# Reading a minibinder's interface, swap by swap

The target was adenosylcobinamide kinase from Bacillaceae: MHFVTGGSYNGKAKWVREQYQVTDETIWLSAYQDHDLPENMDHHSKRIILEGIERWIKQDSQQFNAADIRASWNLRIEGFLNWEKENEDRHLIIIGNDLSKGIVPIEASDRTWRDACGWVYQDLAERADRVELIWYGINQQLK

The starting design was a 68-residue minibinder: SHLEKIMAKLEAGIAEAERLYDEFLKIFKDQLASGELSPKEFEEKRSGLDGNLALAVHLVKAKAKREQ

A model of the two together, with the target as the first chain:
């Protein structure tokens, strides 16, 4: 699995498009397009891109604490990785936005959201084969 | 030793993030001085650099702890 992260408007999605070339065998799901996080992965696709995972985590932060969100996301990530392992032609790419960019008022739910993202991003970085941090169009390979 | 190699990779990853931070900060300071960026836009970009540096440290430290 390839985890790609960095601040908003740093060019993460553009970089991923240049890296992987989108084809008719690619499923690109975006939380910014109001797509739902899949419960079951498509067995006919070879590449799945999950964009905006911080927004799906934000939805969870409205009802759950950060520890419960982390536990739930560990189960989801395990399911995604099992899908990827079932076929050597399958690739999972996960794109997550950093929450510390910009000047945004901090509310209690935003602290839960930030904490949950911090933990889930660490768990993703540990599970990933490759980790990229994008700096205004420039990639840094962390893993 | 294995631990020494892990610590060297962690230090190299943080050093590269600091280099990228400094390079972009110089660019944004020049753009502020030229008027291409307002003071508000400059602070937003600086905040983004601070966030990316903190994120690099956060993710690299998690990897080092796991490989102990």
């Amino acid at each position: 699995m390839h985890f790609v992260t960095g601040g908003s408007y740093n060019g993460k999605a553009k970089w991923v498009r240049e890296q992987y070339q989108v084809t008719d065998e690619t499923i690109w799901l975006s939380a910014y397009q109001d797509h739902d996080l899949p419960e079951n992965m498509d067995h006919h696709s070879k590449r799945i891109i999950l964009e905006g995972i911080e927004r799906w985590i934000k939805q969870d932060s409205q009802q759950f604490n950060a520890a419960d969100i982390r536990a739930s996301w560990n189960l989801r990530i395990e399911g995604f990785l099992n899908w990827e392992k079932e076929n050597e032609d399958r690739h999972l790419i996960i794109i997550g936005n950093d929450l510390s960019k910009g000047i945004v008022p901090i509310e209690a739910s935003d602290r839960t959201w930030r904490d949950a993202c911090g933990w889930v991003y660490q768990d993703l970085a540990e599970r990933a084969d490759r980790v990229e941090l994008i700096w205004y169009g420039i990639n840094q390979q962390l893993k | 030793s294995h631990l020494e190699k892990i610590m060297a990779k962690l230090e190299a990853g943080i050093a590269e993030a600091e280099r990228l931070y400094d390079e972009f900060l110089k660019i944004f300071k020049d753009q502020l001085a030229s008027g291409e960026l307002s003071p508000k836009e400059f602070e937003e970009k600086r905040s983004g650099l601070d966030g990316n540096l903190a994120l690099a440290v956060h993710l690299v430290k998690a990897k080092a702890k796991r490989e102990q």

The binder's first helix lay against the target's Trp135, Tyr136, Ile138 and Gln140, a stretch of strand and loop. Its second helix ran from that patch, past target Thr5, Asp98 and Leu133, to a target helix bearing Gln122 and Glu126. All structures and outcomes here are model predictions, untested by experiment.

Each mutant was built on the best binder so far, the working design, and compared with it.

## 1. L49A

Binder Leu49, in the second helix, rested against target Trp135 and Tyr136. The predicted outcome of L49A was a gain in binding. Ala49 gave up that packing but made a backbone hydrogen bond to Tyr136, perhaps because a small side chain let the helix approach. The swap was kept.

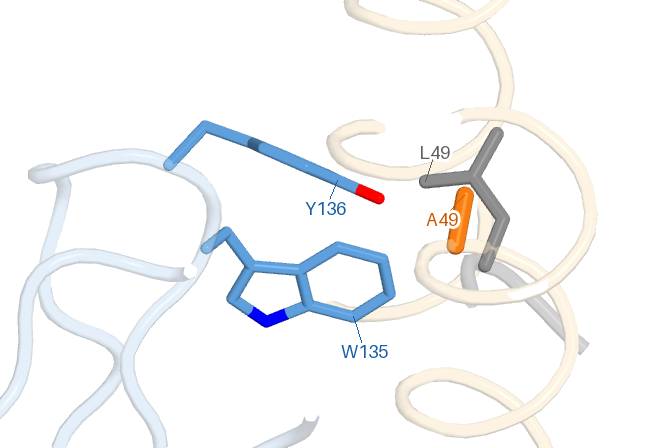
L49A beside target Trp135 and Tyr136, with the old side chain gray, the new one orange and target residues blue. Throughout, dashed lines are the polar contacts of just the one model drawn; the description keeps to bonds found in a majority of the models.

## 2. D30E

Binder Asp30, in the first helix, had no lasting contact with the target. For the D30E mutant, predicted affinity fell sharply. Glu30 found no steady partner either, so the contacts do not explain the loss.

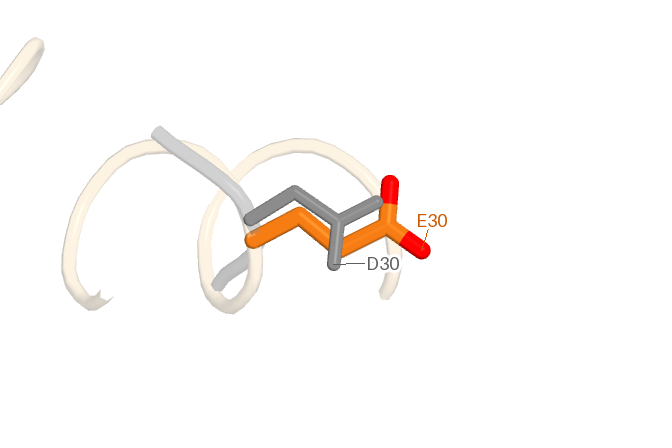
D30E, with no target residue near enough to draw.

## 3. R66Y

Near the binder's C-terminus, Arg66 leaned on target Glu126, close to the like charge of target Lys143. R66Y showed decreased affinity in the model. Tyr66 still touched Glu126, but a bulky, neutral ring may have suited that acidic neighbour less well. Arginine stayed.

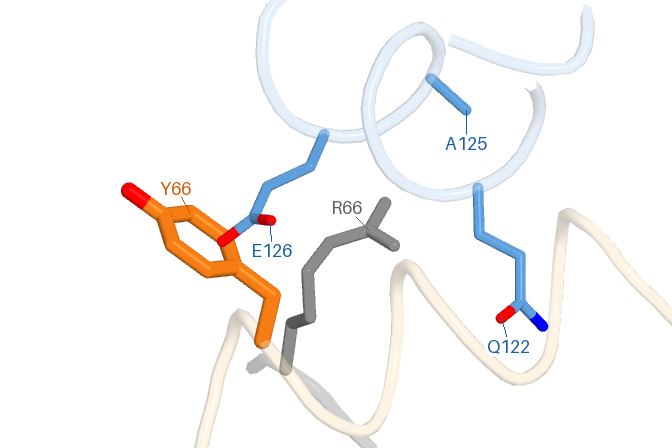
R66Y with target Gln122, Ala125 and Glu126.

## 4. K63I

Binder Lys63, in the second helix, only grazed target Leu142. Compared with the working design, K63I was predicted to enhance affinity. Ile63 nestled among target Ala125, Val131, Leu142 and Lys143, a largely nonpolar patch that probably preferred a branched hydrocarbon to a charged chain. The swap was carried forward.

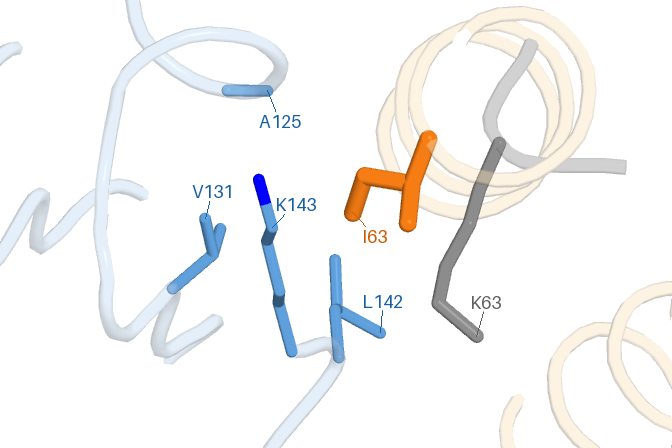
K63I among target Ala125, Val131, Leu142 and Lys143.

## 5. V60W

One turn earlier, binder Val60 sat against target Leu142. The computed effect of V60W on binding was a reduction. Trp60 reached only the same partner, suggesting that its extra bulk had nowhere useful to go.

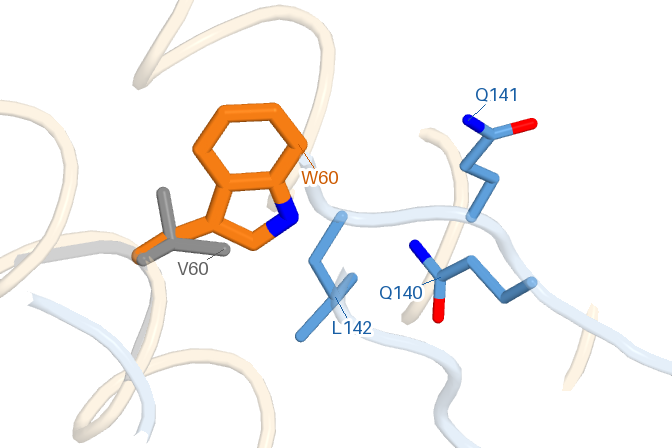
V60W near target Gln140, Gln141 and Leu142.

## 6. F24I/F28Y/G48Y

Binder Phe24 covered target Trp135, Tyr136 and Ile138, while binder Phe28 met Tyr136 and Gly48 skimmed it. The predicted outcome was a large loss of binding. Ile24 no longer reached Ile138, and Tyr28 hardly met Tyr136. Tyr48 gained target Ser8, Tyr9 and a hydrogen bond to Lys101, but a loosened aromatic patch may have outweighed these additions.

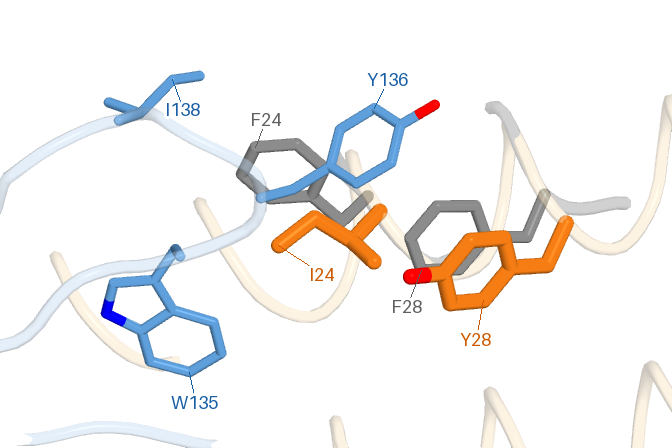
F24I and F28Y facing target Trp135, Tyr136 and Ile138.

## 7. H58M

Binder His58, in the second helix, touched target Gln122 and hydrogen-bonded to the backbone of target Gly118. For the H58M mutant, modelled affinity rose. Met58 lay against both residues without that bond, so a flexible, nonpolar chain may have fitted this helix surface better. It joined the working design.

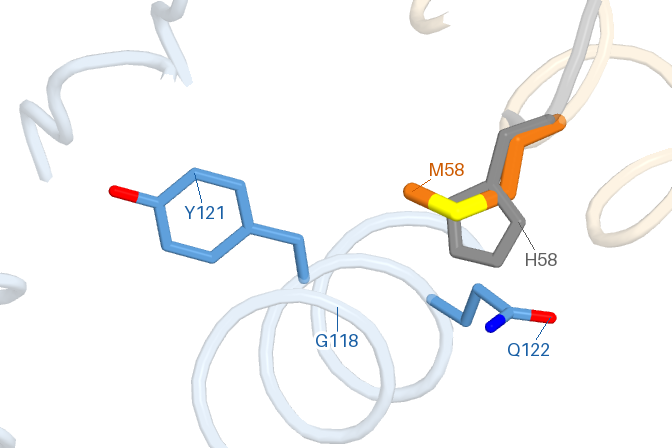
H58M alongside target Gly118, Tyr121 and Gln122.

## 8. K45M/N52M/R66S

Binder Lys45 made a backbone hydrogen bond to target Tyr136, and Arg66 touched target Glu126. Binder Asn52 hydrogen-bonded to the target backbone at Gly7 and Ile134 while contacting Leu133 and Trp135. The mutant roughly matched the working design in predicted affinity and was not adopted. Met52 lost both bonds but gained target Gly6, Met45 added packing against Tyr136, and Ser66 still met Glu126. Gains and losses may have cancelled.

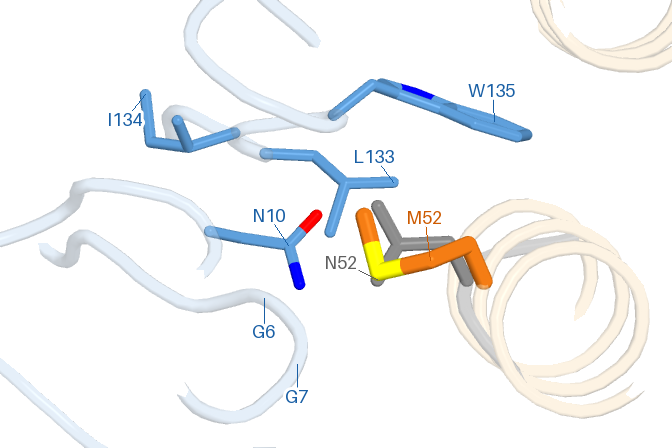
N52M amid target Gly6, Gly7, Leu133, Ile134 and Trp135.

## 9. A17Q

Binder Ala17, in the first helix, lightly brushed target Trp135 and Gln140. A17Q was predicted to reduce affinity greatly. Gln17 hydrogen-bonded to both, yet binder Gly13 and Glu16 lost their hold on Gln140. The longer side chain probably disturbed a close fit.

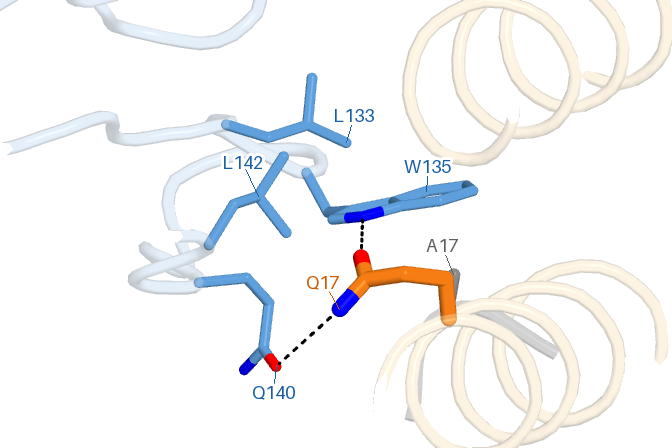
A17Q with target Leu133, Trp135, Gln140 and Leu142.

## 10. I63T

Binder Ile63 contacted target Ala125, Val131, Leu142 and Lys143. The modelled effect of I63T was a reduction in binding. Smaller and more polar, Thr63 lost Val131 and Leu142, supporting the idea that this patch rewards nonpolar filling.

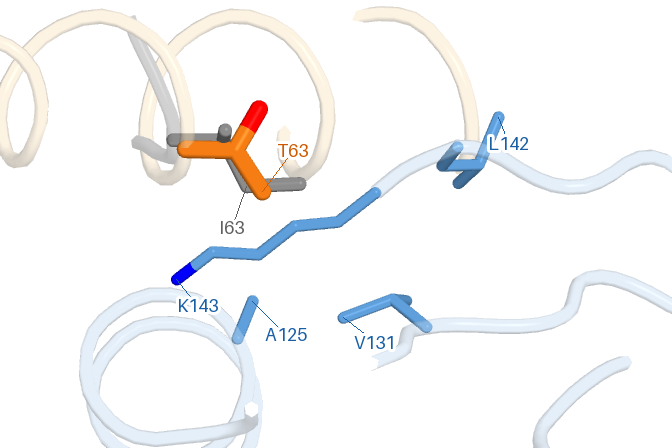
I63T beside target Ala125, Val131, Leu142 and Lys143.

## 11. K45W/S47L/A62K

Along the binder's second helix, Lys45 made its backbone bond to target Tyr136, Ser47 hydrogen-bonded to the target backbone at Lys101 and Gly102, and Ala62 touched target Gln122. The predicted outcome was a severe loss of binding. The mutant could not be placed reliably, leaving its contacts unknown. Three larger side chains may have crowded the interface.

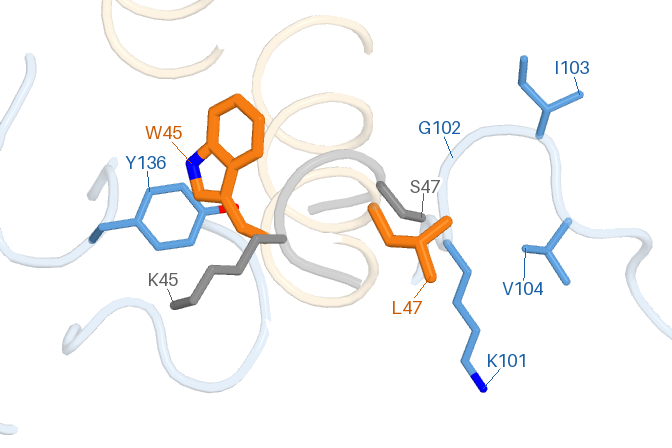
S47L and K45W, overlaid on the earlier design's pose, near target Lys101, Gly102 and Tyr136.

## 12. L20Y/F28Y/A49Y

Binder Leu20 lay against target Trp135 and Gln140, while Phe28 and Ala49 engaged target Tyr136. For this mutant, computed affinity fell steeply, and no trustworthy binding arrangement emerged. Crowding at position 49 would fit the result of L49A, though no single tyrosine can be blamed.

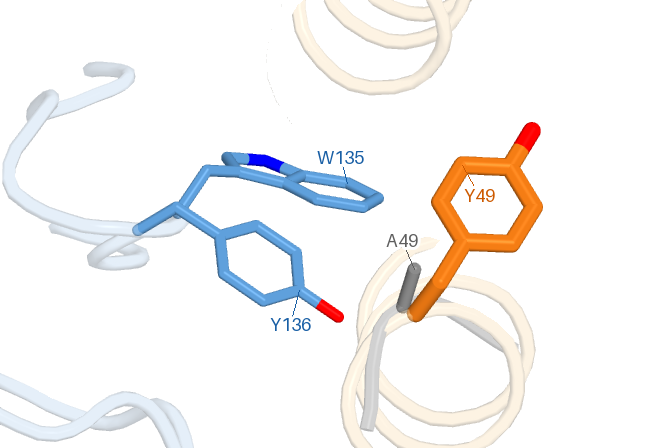
A49Y next to target Trp135 and Tyr136.

## 13. F28Y/L53M/L55F

Binder Phe28 touched target Tyr136, Leu53 grazed target Trp135, and Leu55 rested on target Thr5, Asp98 and Leu133. The mutant showed greatly decreased affinity in the model. Tyr28 held Tyr136, Met53 settled against Trp135, and Phe55 exchanged Leu133 for target Tyr121. Binder Asn52, Met58 and Leu59 each lost a contact, suggesting that the second helix had shifted.

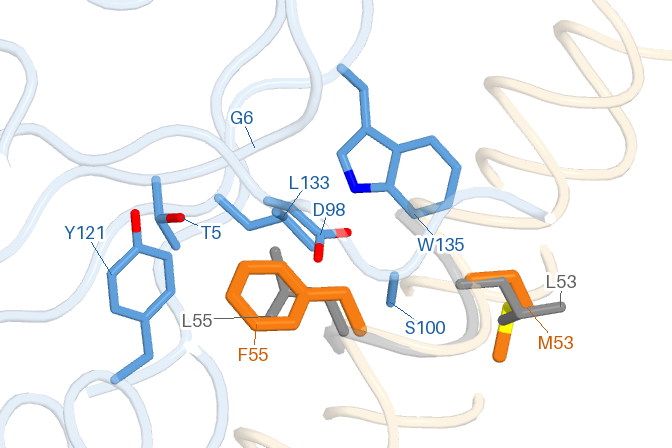
L55F and L53M with target Thr5, Asp98, Tyr121, Leu133 and Trp135.

## 14. L53A/L55R/R66A

The same two binder leucines changed here, along with Arg66, which touched target Glu126. The combination was predicted to leave affinity about level and was not kept. Ala53 still skimmed target Trp135, and Ala66 retained Glu126. Arg55 formed a salt bridge with target Asp98, possibly offsetting lost packing against target Thr5 and Leu133 and around binder Met58.

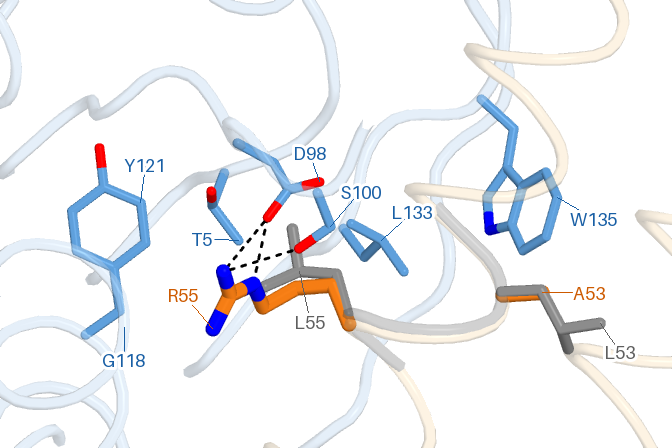
L55R and L53A near target Thr5, Asp98, Leu133 and Trp135.

## 15. E23M/L53Y/R66A

Binder Glu23, in the first helix, had no stable target partner, while Leu53 brushed target Trp135 and Arg66 met target Glu126. The predicted effect on binding was an improvement. Met23, Tyr53 and Ala66 repeated their predecessors' contact pattern, leaving the gain unexplained. All three were carried forward, with none individually credited.

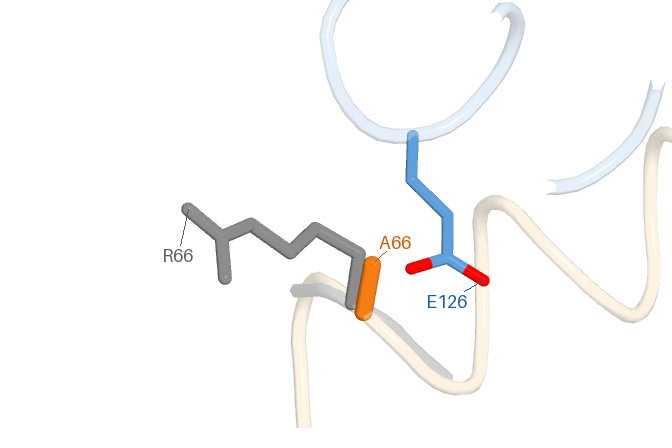
R66A opposite target Glu126.

## 16. F28L

Binder Phe28 laid its ring against target Tyr136. The predicted outcome of F28L was a loss of binding. Leu28 made no steady contact, and binder Ala49 lost its backbone bond to Tyr136. Leucine probably lacked the ring's reach, and phenylalanine stayed.

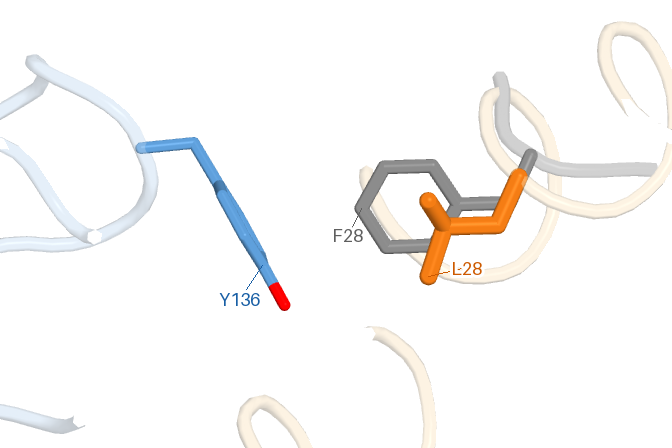
F28L beside target Tyr136.

## The final design

The best design combined E23M/L49A/L53Y/H58M/K63I/R66A and was predicted to bind far better than the start, with a confidently modelled interface.

Its sequence was: SHLEKIMAKLEAGIAEAERLYDMFLKIFKDQLASGELSPKEFEEKRSGADGNYALAVMLVKAIAKAEQ

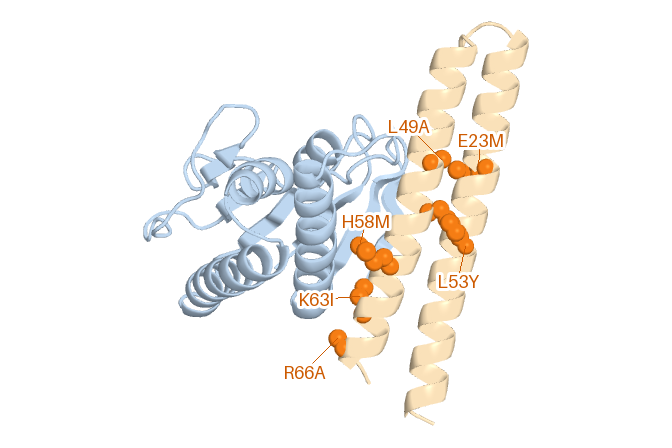
The final complex, with the target pale blue, the binder pale orange and side chains that differ from the start as orange spheres.

## What this target wants

The predictions favor nonpolar cover for target Trp135 and Tyr136, supplied by binder Leu20, Tyr21, Phe24 and Phe28, with small alanines at 17 and 49. Along the binder's second helix, they favor methionine at 58, compact valine at 60 and isoleucine at 63, reaching target Val131 and Leu142. Binder Asn52, Leu55 and Leu59 carried the middle of the interface, although methionine at 52 and arginine at 55 were tolerated in combinations, as were small residues at 66.

The predictions argue against glutamine at 17, leucine at 28, threonine at 63, large rings at 60 or 66 and, for unclear reasons, glutamate at 30. Tyrosine at 28 is suspect, since every mutant carrying it fared badly, but it was never tried alone. Overall, they favor side chains that fill the available space without dislodging their neighbours.